# Tuning a minibinder against organic hydroperoxide resistance protein

The target was organic hydroperoxide resistance protein from *Amycolatopsis camponoti*, possibly a single domain of it.

Target sequence: MEGGRLAHGRASGRARSADGTLQLDFRLPAELGGEGGGTTPEQLFAAGYAASFHATLSVLARETGADPAALTVTVTVAVGPDPAGAGSVLRTEIAVAWPGVGDVRRLVERAKTLCPYAKLG

Starting minibinder, 90 residues: GEEEEESLRVRGTVDQDDDTLRIKLEVTFSFKFSLEEMYGNVFMIRAMIAVQRAFAFVLDDDDDDDADEEIPENWFVTTITFPADDDDDD

Co-folded model of the target and the binder:
């Protein structure tokens, strides 16, 4: 990060974990007028959400006997100008695919109350 | 807070196709600033929190607006699947 929004509002900068296992180079995408070639907050959000929600659902599978081996969570984050107005839009799709589980909606409703990303607000 | 009174419109739908549940969430901001300004860390955190509140809203009390809209092609889009296909992972 360039230390906040002083220069251009660009979300450029480097982030790393204290133990060095994660190193990210944030750059504004070329599609939005940036230099590209880096990571974006949307990618981190999507990755963290997908992994965290998957872990939560896997825990619930152990309680209910469902098999988490077939479970996938796909998170799509899209951002762009609002075509209907003057602002901007962020869309998120969370797709939970769990073959053979039967009642995926109920498990997702339970996972929503437990997953850290679902409790951010 | 007057800044919290800047318009956020939140809507969402839930769709299930066989073994896949899809939750589609949208947060619309009514104010004008460049997408570069939106990518400041504080703005993204607020937007992510708004998305999470939309998630709770959709599952408990649907907005009657059927939001079966395609993502415009000129938007920045990222998709992450977890776990990734691990057939190639040794």

The site combined exposed strand edges with helical surface. The binder's strand 2 paired with target S88–V96, and its strand 3 with target V73–V79. Binder helix 1 lay near target L28 and L32, and helix 2 against nonpolar residues including target F45, Y49 and F53.

All structures and outcomes here were computed, and no affinity was measured. Each candidate was built on and compared with the baseline, the best design so far. Because mutations came in groups, explanations are inferences. Mutated positions always belong to the binder.

## L25V, F55I and A56W

L25 hydrogen-bonded through its backbone to target T92. In helix 2, F55 lay against target Y49, F53, I94 and K112, while A56 only grazed K112.

The candidate was predicted to be helpful and became the baseline. V25 added packing on target T92, I55 kept Y49 and I94, and W56 reached F53, K112, C115 and A118. The large indole plausibly covered surface that alanine could not, with the smaller isoleucine leaving it room.

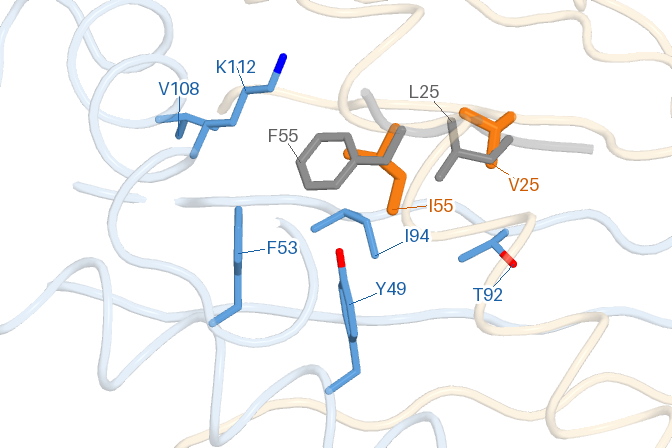
F55I and L25V near target Y49, T92 and I94, with old side chains gray, new ones orange and target residues blue. Only one of the repeated predictions is pictured each time, with dashes for its possible hydrogen bonds; the text goes by what most predictions agree on, which may be fewer bonds.

## T20N, L21F and E70A

On strand 2, T20 touched target A97, and L21 paired with V96 while resting against V104, R105 and V108. The backbone of loop residue E70 bonded to target R91.

These mutations were predicted to be harmful. F21 and A70 preserved their contacts, but N20 only brushed target A97. Asparagine favors strands less than threonine does, which may have mattered.

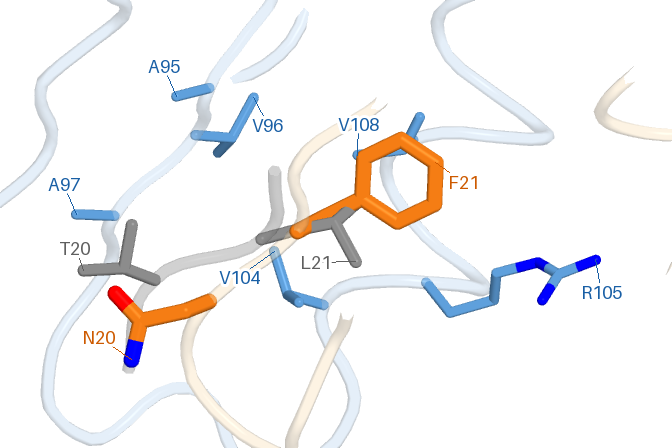
L21F and T20N beside target V96, A97, V104 and V108.

## F29L, K32V and Q52M

F29, on strand 2, paired with target S88, and loop residue K32 skimmed target A86. Q52, in helix 2, touched target Y49 and Y117 and hydrogen-bonded to Y49.

This set was predicted to be helpful and was carried forward. L29 kept its pairing, and V32 added backbone bonds and packing with target S88. M52 gave up the hydrogen bond and settled against target F45 and Y49. Valine probably suited an extended backbone, and methionine its aromatic surroundings.

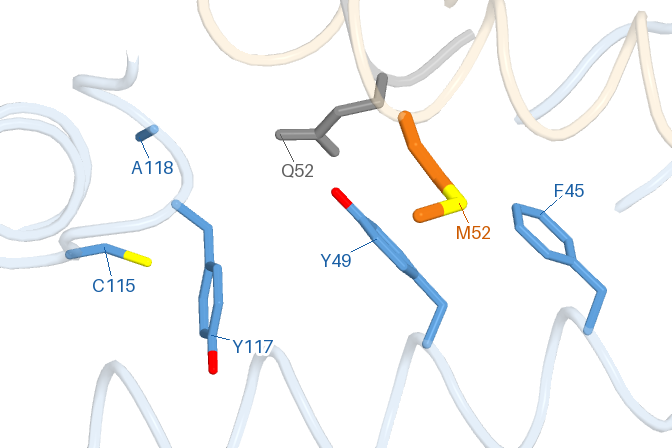
Q52M among target F45, Y49 and Y117.

## I23K, T28A, M38F and A47L

On strand 2, I23 paired with target I94, and T28 made faint contact around V89. M38, in helix 1, grazed target V79 and S88, and A47, in helix 2, touched target L90.

The prediction was strongly harmful, and no reliable complex emerged. Lysine may have put a charge in the core, or the bulkier F38 and L47 may have crowded it, but no contacts were available to check.

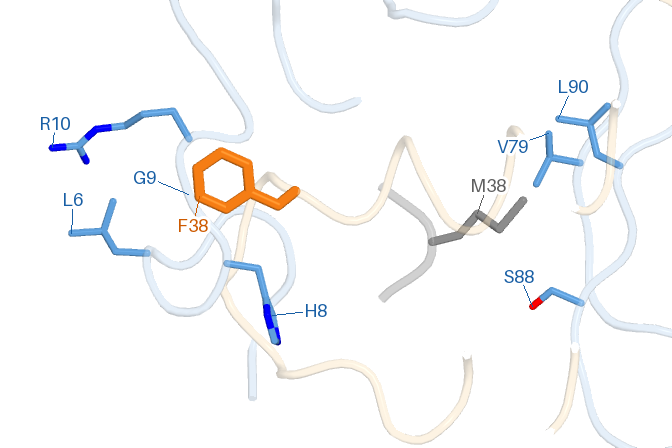
M38F overlaid on the earlier design's pose, near target V79, S88 and L90.

## V14A, E36D and P83A

V14, on strand 1, rested on target R105. E36, in helix 1, had no stable partner, and loop residue P83 lay against target H54 and T72.

The candidate was predicted to be harmful. A14 made a backbone bond to target R105, but D36 and A83 made only glancing contacts, and binder V32 lost its bonds to target S88. Reduced packing at positions 14 and 83 was one possible cause.

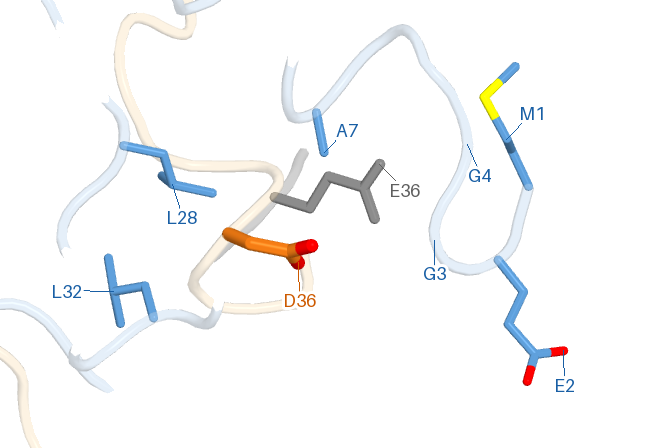
E36D near target A7, L28 and L32.

## R22M, S30A and D61N

R22, on strand 2, touched target A95 and formed a salt bridge with E93. In the loops, S30 brushed target A86 and G87, and the D61 backbone bonded to target R105.

Together they were predicted to be very harmful. A30 changed little, M22 kept only target A95, and N61 lost its contact. Binder V32 also came unpaired from target S88. Losing these polar links, rather than the salt bridge alone, may explain the drop.

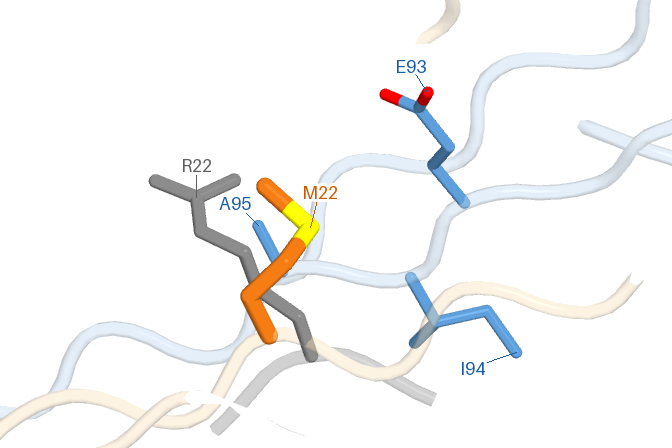
R22M beside target E93, I94 and A95.

## L21Y, V32L and I55F

L21 paired with target V96 and touched R105 and V108. V32 held target S88, and I55 contacted target Y49 and I94.

The modelled effect was strongly harmful. Y21 touched only target V104, binder L32 let go of S88, and F55 shifted to target F53 and V108. Pairing failed at both ends of strand 2, suggesting that the larger side chains fitted poorly.

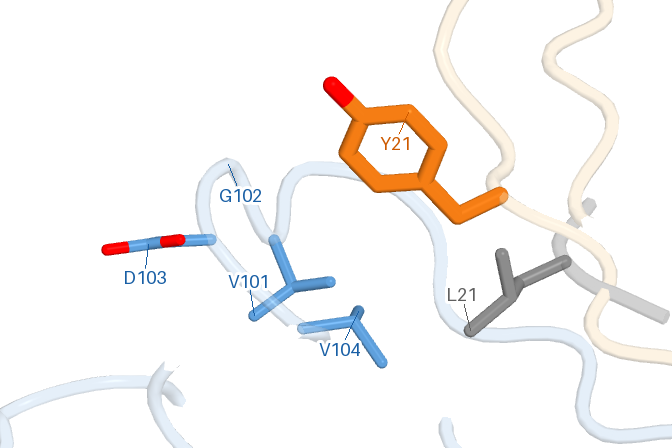
L21Y near target V101 and V104, with the old binder overlaid on the new pose.

## M44L, A54G, W75H and P83S

In helix 2, M44 touched target V79, and A54 had no lasting partner. Loop residue W75 spread across target A78–P81, V89 and R91, while binder P83 met target H54 and T72.

This candidate was predicted to be severely harmful and gave no trustworthy pose. Histidine offers less surface than tryptophan, and glycine tends to destabilize helices, so either could have contributed.

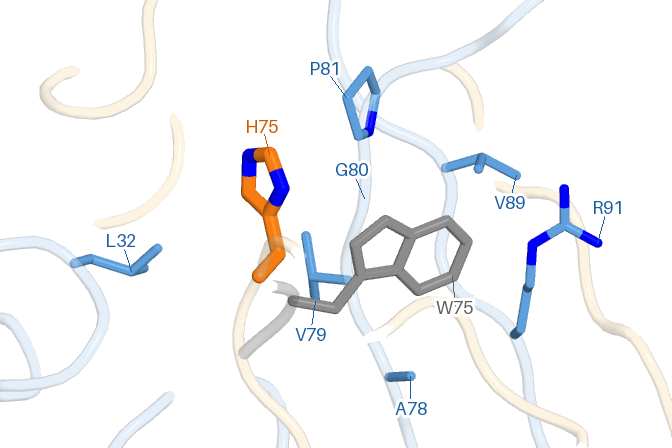
W75H near target V79, P81, V89 and R91.

## K24R, E36R, G40S and F76L

K24, on strand 2, touched target E93. E36 and G40, in helix 1, lacked steady partners. F76, on strand 3, paired with target V79 and contacted P29, E31, T40 and E42.

The combination was predicted to be helpful and became the new baseline. R24 formed a salt bridge with target E93 as binder R22 lost its own. R36 lay against target L32 and bonded to its backbone, while S40 stayed unengaged. L76 kept its pairing and touched target P29, E31 and L32. A firmer hold on this target loop was a likely benefit.

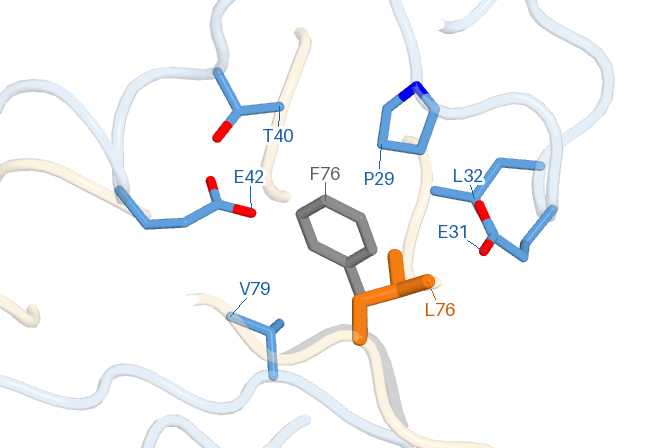
F76L beside target P29, E31, L32 and V79.

## L35M, M48F and L59N

L35, in helix 1, touched target L32 and V79–P81. In helix 2, M48 met target P41, E42 and F45, while L59 covered target V108 and E109 and bonded through its backbone to R105.

They were predicted to be highly harmful. M35 kept its contacts and F48 added target L90, but N59 retained only the backbone bond. Short, polar asparagine probably could not replace leucine's nonpolar cover.

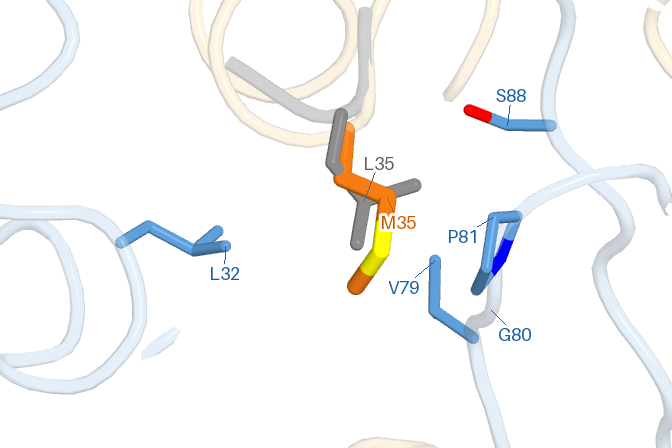
L35M among target L32, V79, G80 and P81.

## L21G, L59Q and D61E

L21 paired with target V96 and lay on V104, R105 and V108. L59 covered target V108 and E109, and D61 now had no steady contact.

Here the prediction was strongly harmful. G21 scarcely met the target, and neither Q59 nor E61 engaged it. Binder I23 took over the pairing with target V96, suggesting that the strand slipped once both leucines were gone.

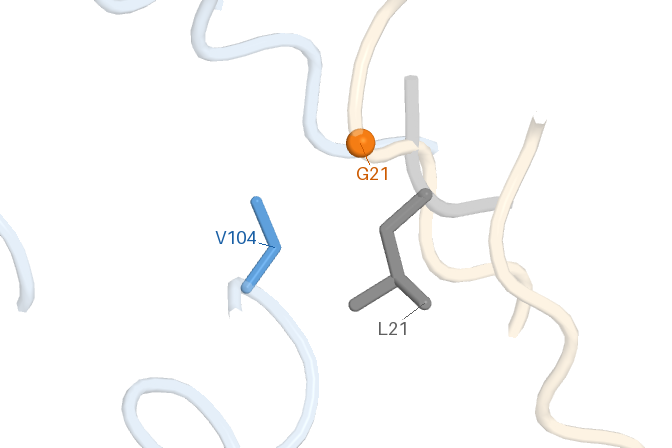
L21G near target V104, with the old binder overlaid on the new pose.

## L21V, V32A and V77Y

L21 reached target V104, R105 and V108, and V32 held target S88. Binder V77, on strand 3, touched target A78.

This group was predicted to be very harmful. V21 stayed paired but missed target V108, A32 lost S88, and Y77 still touched only A78. The shortened side chains probably left gaps.

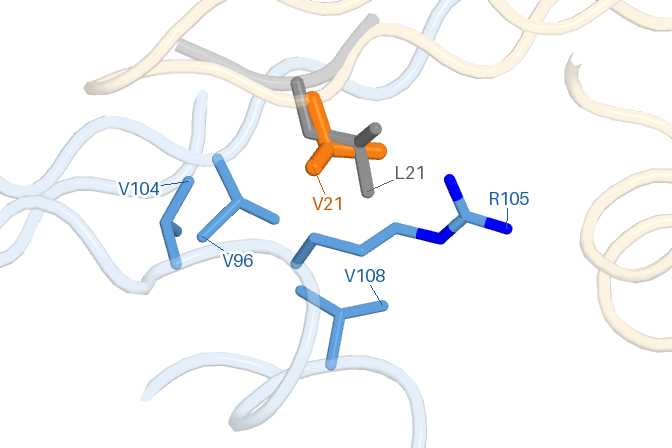
L21V beside target V96, V104, R105 and V108.

## V25I, S34T, D60E and L76N

V25 paired with target T92, and loop residue S34 grazed S88. D60, ending helix 2, formed a salt bridge with target K112. L76 touched target P29, E31 and L32.

The mutations were predicted to be harmful. I25, T34 and E60 behaved like their predecessors. N76 stayed paired with target V79 but lost E31 and L32, and binder R36 lost its backbone bond to L32. This pointed toward a nonpolar preference at position 76.

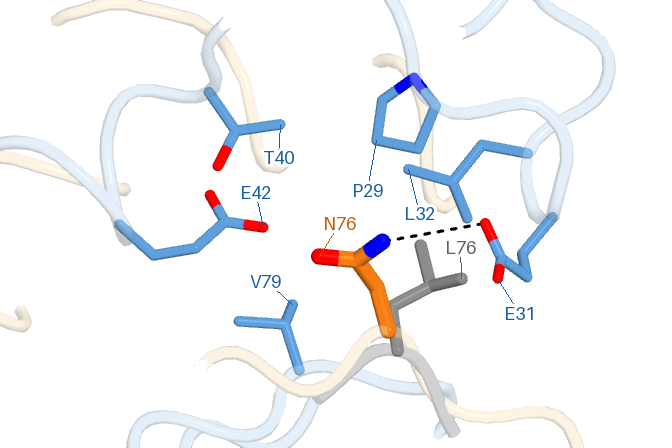
L76N near target P29, E31, L32 and V79.

## Q16F, L21G and T81Q

Q16, on strand 1, skimmed target V104 and R105, where L21 sat. T81, on strand 3, touched and hydrogen-bonded to target T74.

A large harmful effect was predicted. F16 occupied leucine's former patch, G21 paired with target W98 instead of V96, and Q81 lost its hydrogen bond. Covering the patch from elsewhere apparently did not keep the strand in register.

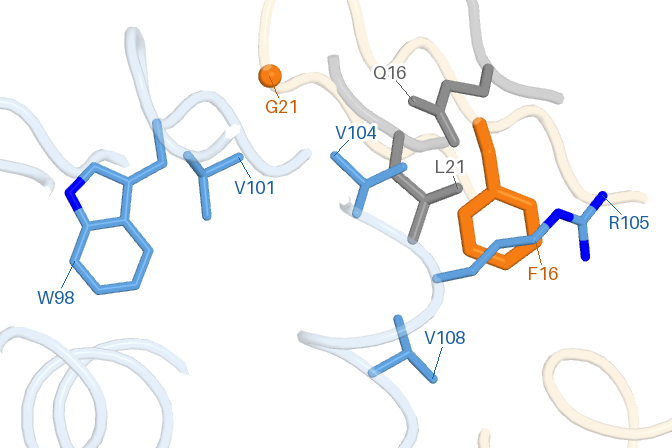
L21G and Q16F near target W98, V104 and V108, with the old binder overlaid on the new pose.

## E26D, Y39F and D60I

E26, on strand 2, formed a salt bridge with target R91, as D60 did with K112. Y39, in helix 1, nestled among target L28, P29, L32 and T40–E42, hydrogen-bonding to E42.

The candidate was predicted to be strongly harmful. D26 kept its bridge, I60 touched target R105 instead of K112, and F39 moved toward target R10, retaining only L32 from its former partners. The tyrosine hydroxyl and the charge at position 60 may both have positioned the helices.

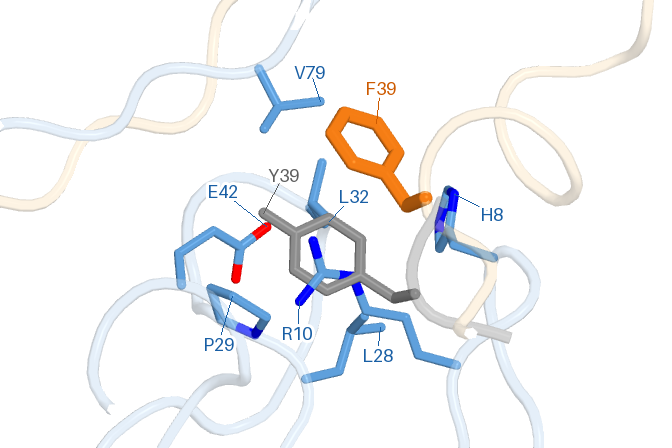
Y39F near target R10, L32 and E42.

## V25S, R36S and T81W

V25 paired with target T92, R36 held target L32, and T81 hydrogen-bonded to target T74.

These were predicted to be severely harmful, leaving no dependable pose. Removing β-branched residues from both pairing strands and shortening arginine were plausible causes that could not be separated.

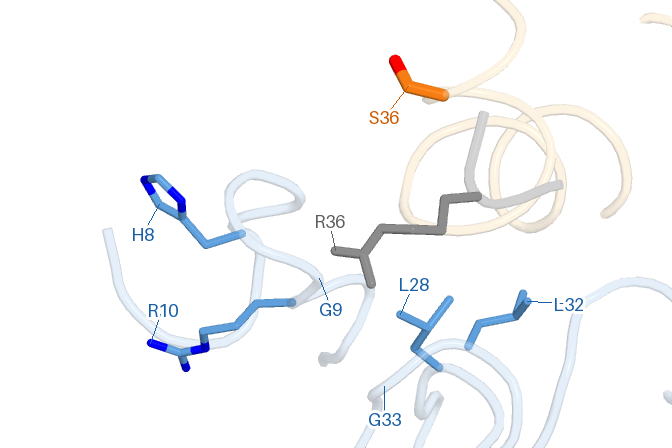
R36S overlaid on the earlier design's pose, near target L28, L32 and G33.

## R9E, R22F, R36P and Y39L

R9, on strand 1, brushed target D82, and R22 lay on target E93 and A95. R36 and Y39 both contacted target L32, with Y39 also bonding to E42.

The outcome was predicted to be harmful. F22 kept its contacts, but E9 had no steady ones, and P36 and L39 left target L32. Binder V32 also released target S88. Proline may have distorted helix 1, and leucine lacked tyrosine's reach and hydroxyl.

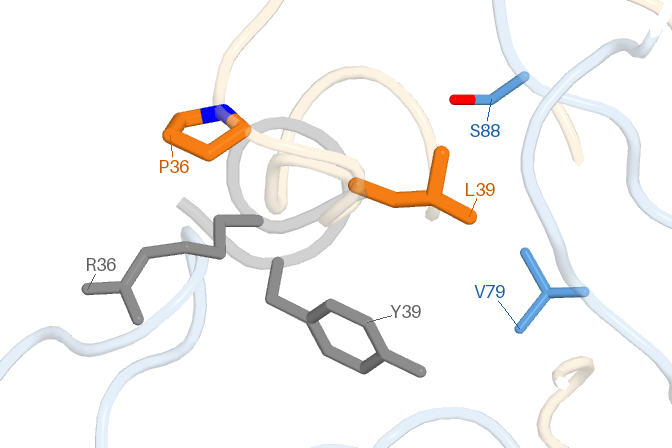
Y39L and R36P near target V79 and S88, with the old binder overlaid on the new pose.

## The best design

The best design carried K24R, L25V, F29L, K32V, E36R, G40S, Q52M, F55I, A56W and F76L. It was predicted to be far better than the start, with a confidently modelled interface.

Final sequence: GEEEEESLRVRGTVDQDDDTLRIRVEVTLSFVFSLREMYSNVFMIRAMIAVMRAIWFVLDDDDDDDADEEIPENWLVTTITFPADDDDDD

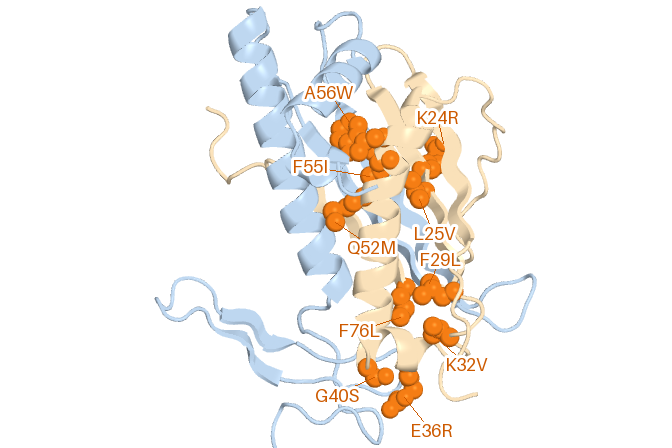
The whole final complex, with the target pale blue, the binder pale orange and side chains that differ from the start as orange spheres.

## What this target wants

The predictions favored backbone pairing on both exposed edges: binder strand 2 along target S88–V96, and strand 3 along target V73–V79. Leucine at binder position 21 and valine at 32 appeared to secure the ends of the first pairing, since candidates with larger or smaller replacements fared worse.

They also favored well-fitted nonpolar side chains: binder M52 and I55 against target Y49, W56 against target F53 and C115, L59 over target V108, W75 across target A78–P81, and L76 against target P29 and L32. The favored polar links joined binder R24 to target E93, E26 to R91, R36 to the L32 backbone, Y39 to E42, D60 to K112 and T81 to T74.

The predictions argued against glycine at binder position 21, polar residues at 59 or 76, removing the tyrosine at 39, and mutations that disturbed the strand register. No mutation was tested alone, so these preferences remain hypotheses.